The target is epoxyqueuosine reductase QueH from a bacterium of the PVC group, an enzyme that completes the synthesis of the tRNA nucleoside queuosine. Its binding site consists mostly of loops, bordered by short stretches of helix.

Target sequence: MDDVLLHTCCAPCASACIERLQAARYGVTLFFSNANIGDADEYVRRLRSVERLAAALRVELIVDTEARHGDWLAAIRGHEQAPEGGARCRPCFGFSLERTARAAARLGLAHFTTSLTVSPHKHTPAILAAGRAVDAARFLPLDFKKQGGFARSVALARQYSLYRQDYCGCEFSQRPAPVPHPPTPG

Starting minibinder, 66 residues: MEVIEGDDYLNVRVEHEGEVYWFLVQLEGDEIKAYDEGYVHLEDQLERFAPFVDEIYRLAEEFFSQ

Predicted starting complex, target first:
């Protein structure tokens, strides 16, 4: 059985990925590596939710405690003013995927991949290109969005009571308030 | 409007009133379903996105009929 290190951005996305990877007969270890998250409370909320998921599904979880927010800030320098989903995403993907590839190599795991492709607002071709650029031999270029992956992640989040984030996690990606709320159905 | 074609979905990016919105468009049974980033159906917000709705469904019908 080949083992895969799964870069885990959040618990809902990872849940759908674990299910699919296990159905393909991979052994899965989660790698929570999200130095992009600037707010400590948000970091803890995501981590606790991933811990709950890992315990419920009996999968191993490794937390990247060596990547600091300052290291991430250096990696995205020059892109601070980019909107969410813009130019900052490419160096952000590269940072997380490089961390994951290095961890997979140190652990002697055959493969790595990422839960980043599940989200509708993330540019899948750019994520896959970043993973290939980091380590094409180990990277599994899997698009977890296909075959209803996002809808499945929402269903699993409800089933396991997982925290669903509403922004990518960095201080530069917090959105301004939206237009006025629609009326409550009456 | 930017369209990214996956194997069995479209990912549509629109700019509307100075903001960027993403929709995931996929086939669920025989129905074309479109979801925003918060898992809200496009059919529940047609007025808000009226300038883009017809084009999104037209592209989806073309894509999924192949």
């Amino acid at each position: 059985m080949d083992d895969v290190l799964l870069h885990t951005c959040c618990a809902p996305c990872a849940s759908a990925c674990i299910e699919r990877l296990q159905a393909a007969r991979y052994g899965v270890t989660l790698f929570f590596s999200n130095a992009n998250i600037g707010d400590a409370d948000e970091y803890v909320r995501r981590l606790r939710s991933v811990e709950r998921l890992a315990a419920a599904l009996r999968v191993e979880l490794i937390v990247d405690t060596e990547a600091r927010h300052g290291d991430w800030l250096a990696a995205i320098r020059g892109h601070e003013q980019a909107p969410e989903g813009g130019a900052r995403c490419r160096p952000c993907f590269g940072f997380s995927l490089e961390r994951t590839a290095r961890a997979a190599a140190r652990l002697g795991l055959a493969h790595f991949t990422t839960s980043l492709t599940v989200s509708p607002h993330k540019h899948t071709p750019a994520i896959l290109a970043a993973g290939r650029a980091v380590d094409a031999a180990r990277f599994l270029p899997l698009d977890f969005k296909k075959q209803g992956g996002f809808a499945r992640s929402v269903a699993l989040a409800r089933q396991y009571s997982l925290y669903r984030q509403d922004y990518c996690g960095c201080e530069f990606s917090q959105r301004p308030a939206p237009v006025p709320h629609p009326p409550t159905p009456g | 409007m930017e369209v990214i074609e996956g194997d069995d979905y479209l990912n549509v990016r629109v700019e509307h009133e100075g903001e960027v919105y993403w929709f995931l468009v996929q086939l669920e049974g025989d129905e074309i379903k479109a979801y925003d980033e918060g898992y809200v159906h496009l059919e529940d917000q047609l007025e808000r996105f009226a300038p883009f709705v017809d084009e999104i469904y037209r592209l989806a019908e073309e894509f999924f009929s192949q």

The binder's strands and loops lie against target P120, H121 and H123, the charged segment D143–K146, and helical F150 and A151. All structures and binding changes here are computed, with none measured in the laboratory. Each candidate mutates the baseline, the best binder so far.

## Candidate 1: E2P/Y39F

Binder E2, on the first strand, grazes target H123, while loop residue Y39 packs on target F150, A151 and V154. Where E2P/Y39F is made, predicted affinity falls steeply. No reliable pose emerges. Proline may disturb the strand, or the tyrosine hydroxyl may be missed.

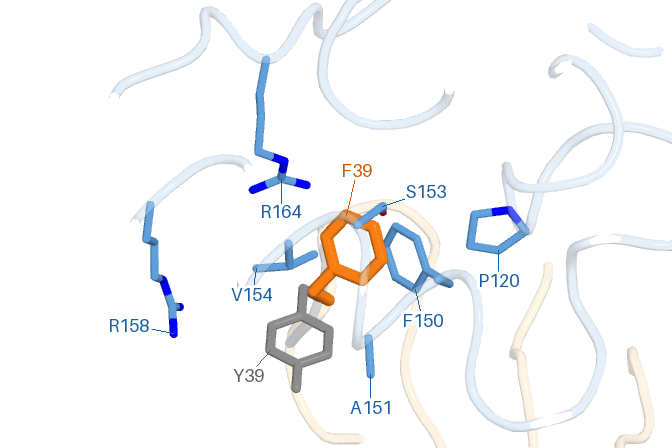
Y39F laid onto the earlier pose near target F150, A151 and V154, with the old side chain gray, the new one orange and target residues blue. These views use one predicted model apiece and draw its polar contacts as dashes; some don't hold up in repeat predictions, and the text doesn't count them.

## Candidate 2: N11H/F52Y

N11, on the second strand, hydrogen-bonds to the backbone of target P120; helical F52 has no steady target contact. The N11H/F52Y substitutions reduce predicted affinity, and the pose becomes uncertain. A histidine ring may fit poorly where a small amide reaches the backbone, though F52Y could also contribute.

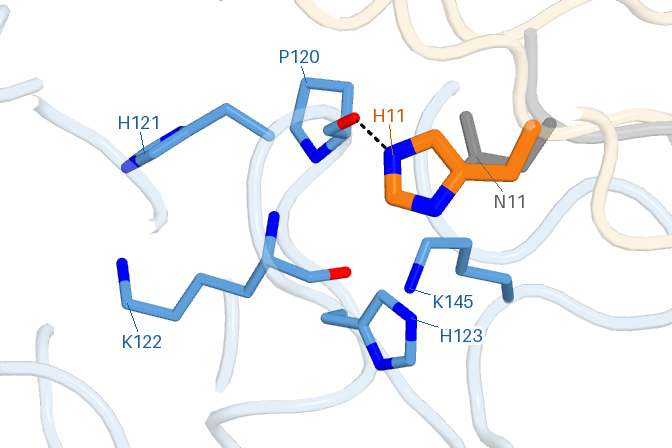
N11H beside target P120, H121 and K145.

## Candidate 3: L24N/E37V

L24, on the third strand, packs on target P120, K145 and F150, and loop residue E37 rests on target H121. Predicted affinity for L24N/E37V is greatly diminished versus the baseline. The model cannot place this binder with confidence. Asparagine brings polarity to a largely nonpolar contact and valine removes a carboxylate; either could be costly.

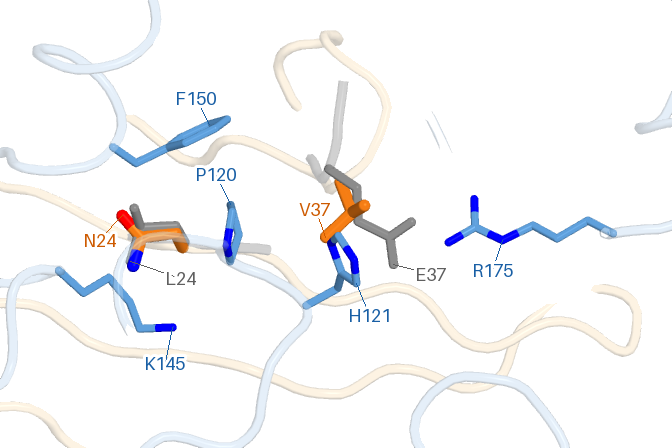
L24N/E37V laid onto the earlier pose near target P120, H121, K145 and F150.

## Candidate 4: Y9S/L24I

Loop residue Y9 hydrogen-bonds to target D143 and packs along it, K145 and K146. L24 shares the contact with target K145. Modelling places Y9S/L24I far below the baseline, with no dependable pose. Serine probably lacks the reach and surface of tyrosine, while isoleucine, branching nearer the backbone, may not reproduce leucine's fit.

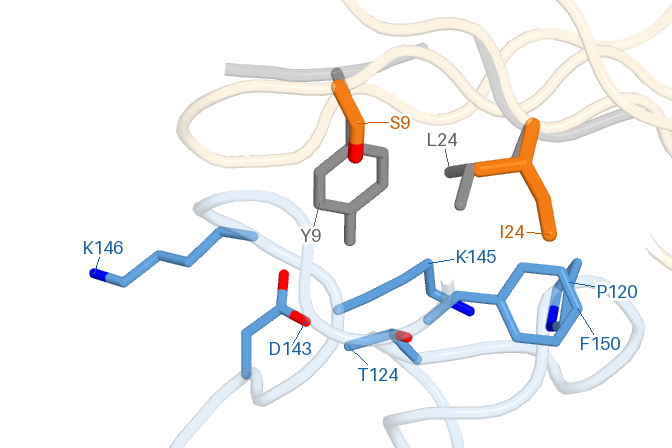
Y9S/L24I laid onto the earlier pose near target P120, D143, K145, K146 and F150.

## Candidate 5: E2A/L24P/E37D/R48K

E2 brushes target H123, L24 packs on target P120, K145 and F150, and E37 meets target H121. Helical R48 has no regular partner on the target. With these four mutations, expected affinity drops sharply and the docking is unresolved. L24P is a plausible cause, since proline lacks the backbone NH used in strand pairing, but its effect is not isolated.

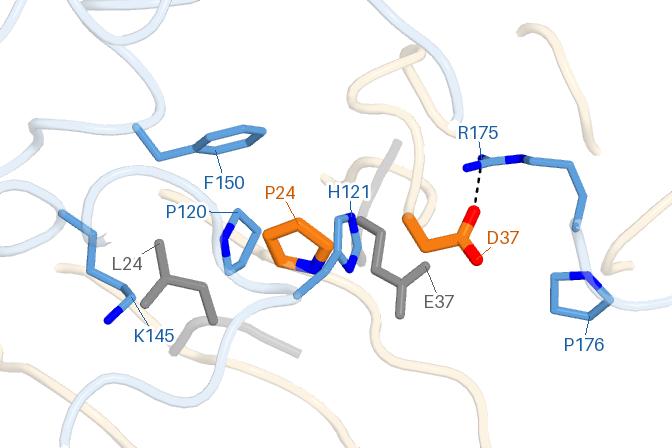
L24P/E37D near target P120, H121, K145 and F150.

## Candidate 6: V25L

V25, on the third strand, makes no steady target contact. The V25L substitution enhances predicted affinity and enters the baseline. Leucine also stays off the target, but the pose shifts: binder V20 gains target P83, W22 gains target H123, and Y35 gains target F150, while Y39 leaves target A151. Altered packing within the binder may reposition its binding face.

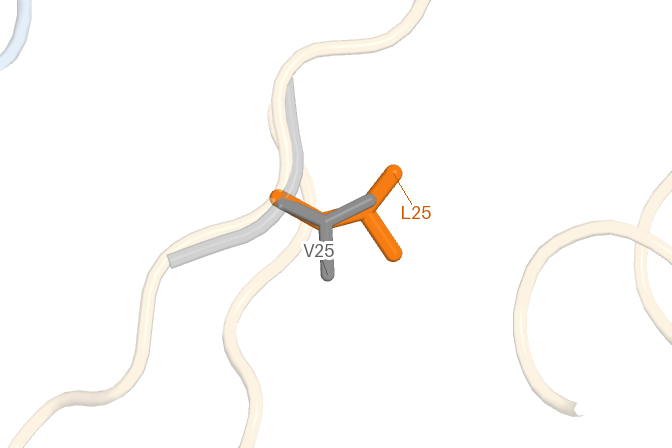
V25L, with no target residue close enough to draw.

## Candidate 7: E2Q

In the new baseline, E2 hydrogen-bonds to target H123. Predicted affinity for E2Q is diminished. Glutamine holds no steady contact, and binder V20 loses target P83. Because the two side chains are similar in size, the carboxylate is probably the better partner for this histidine.

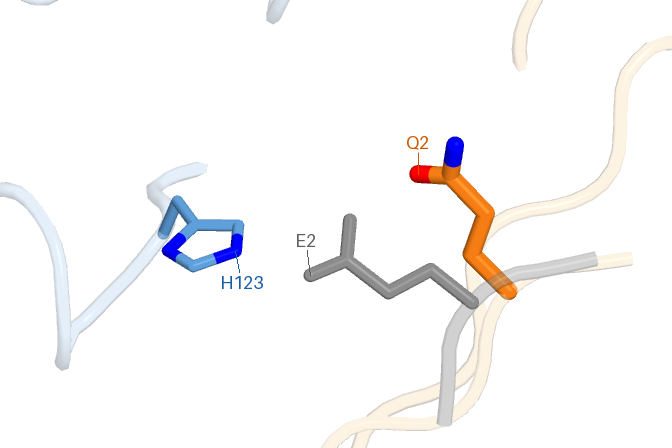
E2Q beside target H123.

## Candidate 8: R13D/H16W

On the second strand, R13 hydrogen-bonds to the backbone of target G85, and H16 skims target P182 and P183. Modelling puts R13D/H16W far beneath the baseline and finds no convincing pose. Aspartate cannot donate a hydrogen bond to a backbone carbonyl as arginine can, although the bulky tryptophan may share responsibility.

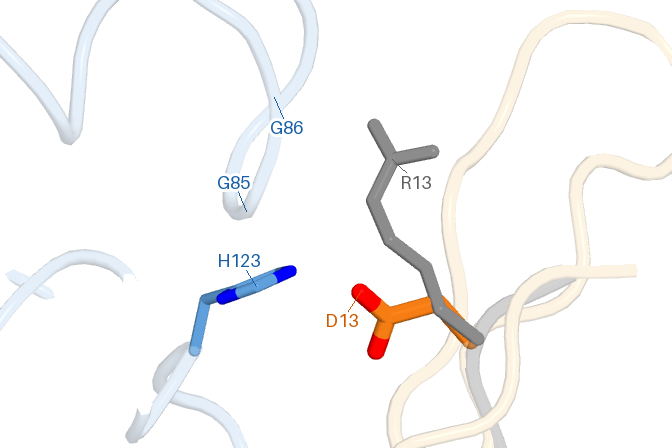
R13D laid onto the earlier pose near target G85, G86 and H123.

## Candidate 9: D36S/G38Y

Loop residue D36 lightly touches target F150, and nearby G38 has no consistent contact. Where D36S/G38Y is made, predicted affinity climbs, and both mutations are kept.

The pose shifts, with S36 just brushing target H121. Y38 packs on target E84, H121, Q165, D166 and Y167. It also hydrogen-bonds to target E84 and the backbone of target C168, and through its own backbone to target H121. A ring tipped with a hydroxyl suits this polar and aromatic surface and probably drives the gain, though it is not tested apart from D36S.

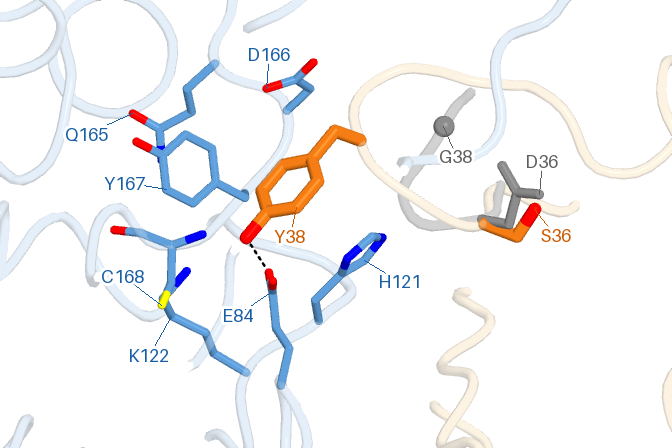
D36S/G38Y among target E84, H121 and Q165–C168.

## Candidate 10: Q45I

Helical Q45 makes only glancing contact with target V179. The Q45I substitution is about neutral for predicted affinity and is not carried forward. Isoleucine has no steady target contact, suggesting that the original touch contributes little.

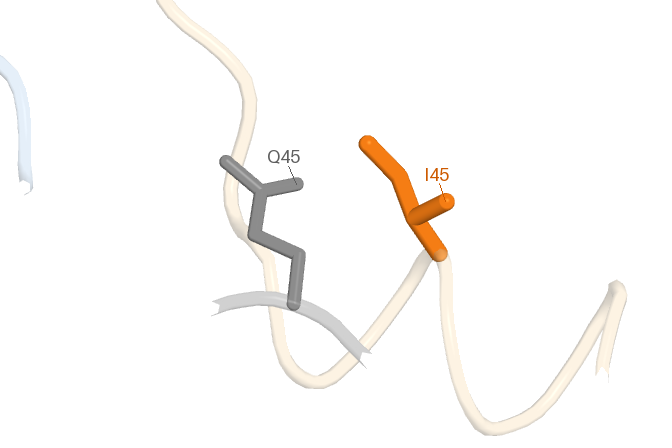
Q45I, with the old binder laid onto the new pose and no target residue close enough to draw.

## Candidate 11: A34I/V40I/Q45A/V53I

A34 on the fourth strand, V40 in a loop and V53 in the helix lack steady target contacts; Q45 grazes target V179. Predicted affinity improves, and all four mutations join the baseline.

None of the new side chains holds onto the target. Elsewhere, binder Y21 gains packing on target H121, Y35 gains target A151, and E37 hydrogen-bonds to target S119. Binder L24 and Y39 lose target F150, and Y39 also leaves target V154. Internal repacking may explain the change, but no single mutation can be credited.

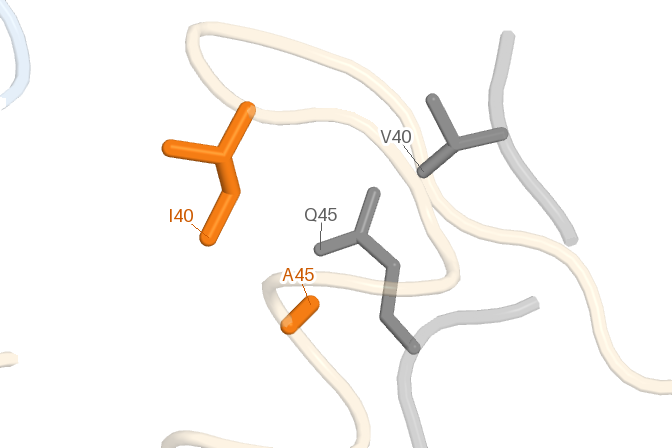
V40I/Q45A, with the old binder laid onto the new pose and no target residue near enough to show.

## Candidate 12: Y35K

Y35, on the fourth strand, packs on target F150 and A151. Modelling ranks Y35K far below the baseline, without a trustworthy pose. A flexible, charged lysine is probably a poor substitute for a flat ring against this nonpolar patch.

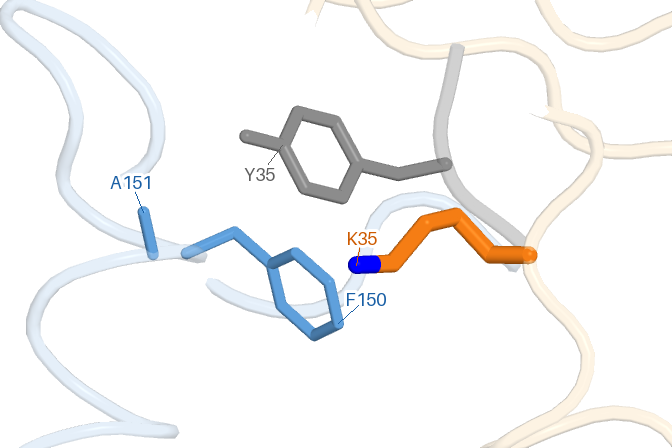
Y35K beside target F150 and A151.

## Candidate 13: V20K/Q26S

On the third strand, V20 packs on target P83 and Q26 hydrogen-bonds to the backbone of target K145. Where V20K/Q26S is made, expected affinity declines. Neither replacement keeps a steady contact. Lysine may suit the proline less well than valine does, and serine is probably too short to reach the backbone; their separate costs are unknown.

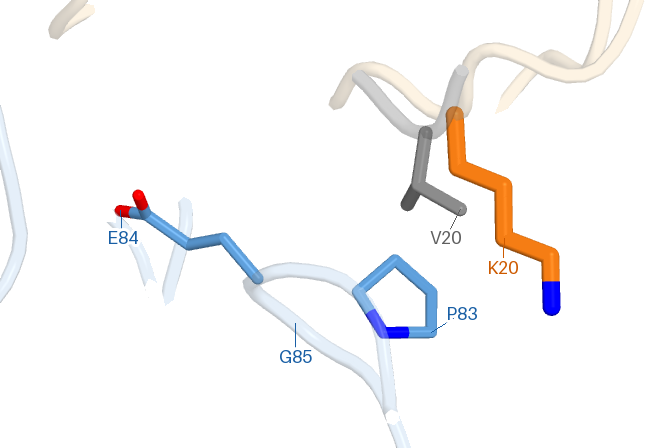
V20K near target P83, E84 and G85.

## Candidate 14: Q26T/H41P

Q26 bonds to the backbone of target K145, while loop residue H41 has no lasting target contact. The Q26T/H41P substitutions enhance predicted affinity and become part of the baseline.

Neither new residue contacts the target steadily, but binder Y39 now hydrogen-bonds to target E84 and packs on it and target Y167. Proline may stiffen the loop carrying Y39, and threonine generally favors strands. The Q26 hydrogen bond is dispensable here, which suggests that V20K may account for the previous candidate's decline.

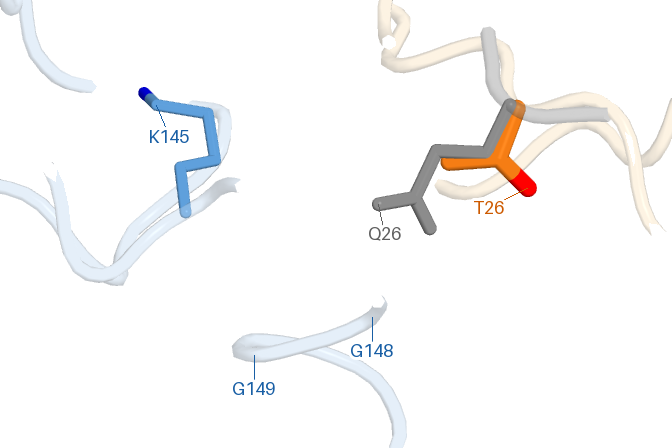
Q26T near target K145, G148 and G149.

## Candidate 15: R13E

R13 now hydrogen-bonds to the backbone of target E84. Predicted affinity for R13E is greatly diminished versus the baseline, and no clear pose remains. Glutamate removes a hydrogen-bond donor and may repel target E84. This reasoning also fits the earlier R13D, and here the mutation acts alone.

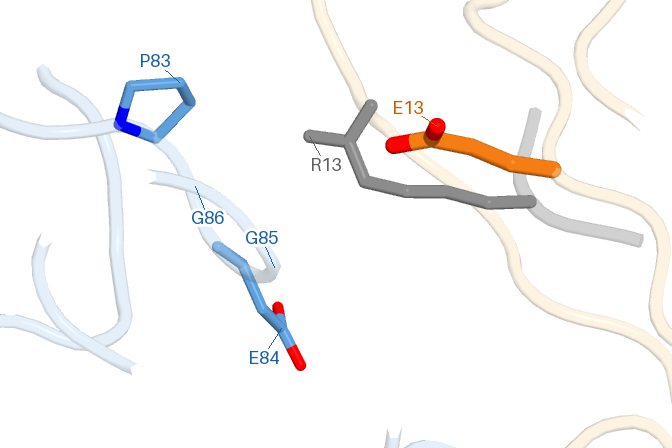
R13E beside target P83–G86.

## The resulting binder

The best design is candidate 14, which carries V25L/Q26T/A34I/D36S/G38Y/V40I/H41P/Q45A/V53I. It has a confidently modelled interface and is predicted to bind far better than the starting binder.

Final sequence: MEVIEGDDYLNVRVEHEGEVYWFLLTLEGDEIKIYSEYYIPLEDALERFAPFIDEIYRLAEEFFSQ

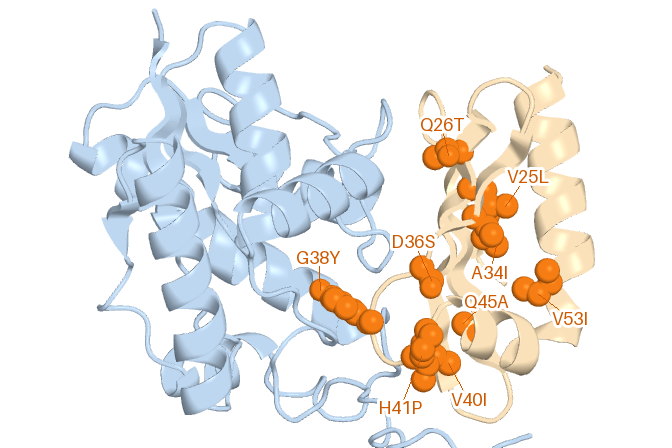
The final complex, with the target pale blue, the binder pale orange and side chains that differ from the start as orange spheres.

## What the target wants

The predictions favor nonpolar packing surrounded by well-placed polar groups. Binder Y35 covers target F150 and A151, L24 meets target P120, K145 and F150, W22 lies on target P120, H121 and H123, and I4 rests on target H123 and P125. Tyrosines suit the more polar surfaces: Y9 at target D143–K146, Y38 at target H121, K122 and Q165–C168, and Y39 at target E84 and Y167.

Around these, the models favor a carboxylate at binder position 2 for target H123 and a long, positive donor at 13 for the backbone of target E84. Binder N11 bonds to target P120 and K145, E37 bonds to target S119, and D7 forms a salt bridge with target K146. Hydrophobic residues at 25, 34, 40 and 53 and proline at 41 may support this face indirectly, although only V25L is tested alone.

Single mutations argue against glutamate at 13, lysine at 35 and glutamine at 2. Replacing Y9, N11, V20, L24, E37 or Y39 also accompanies weaker predicted binding, but only in combination with other mutations, so those preferences are less certain.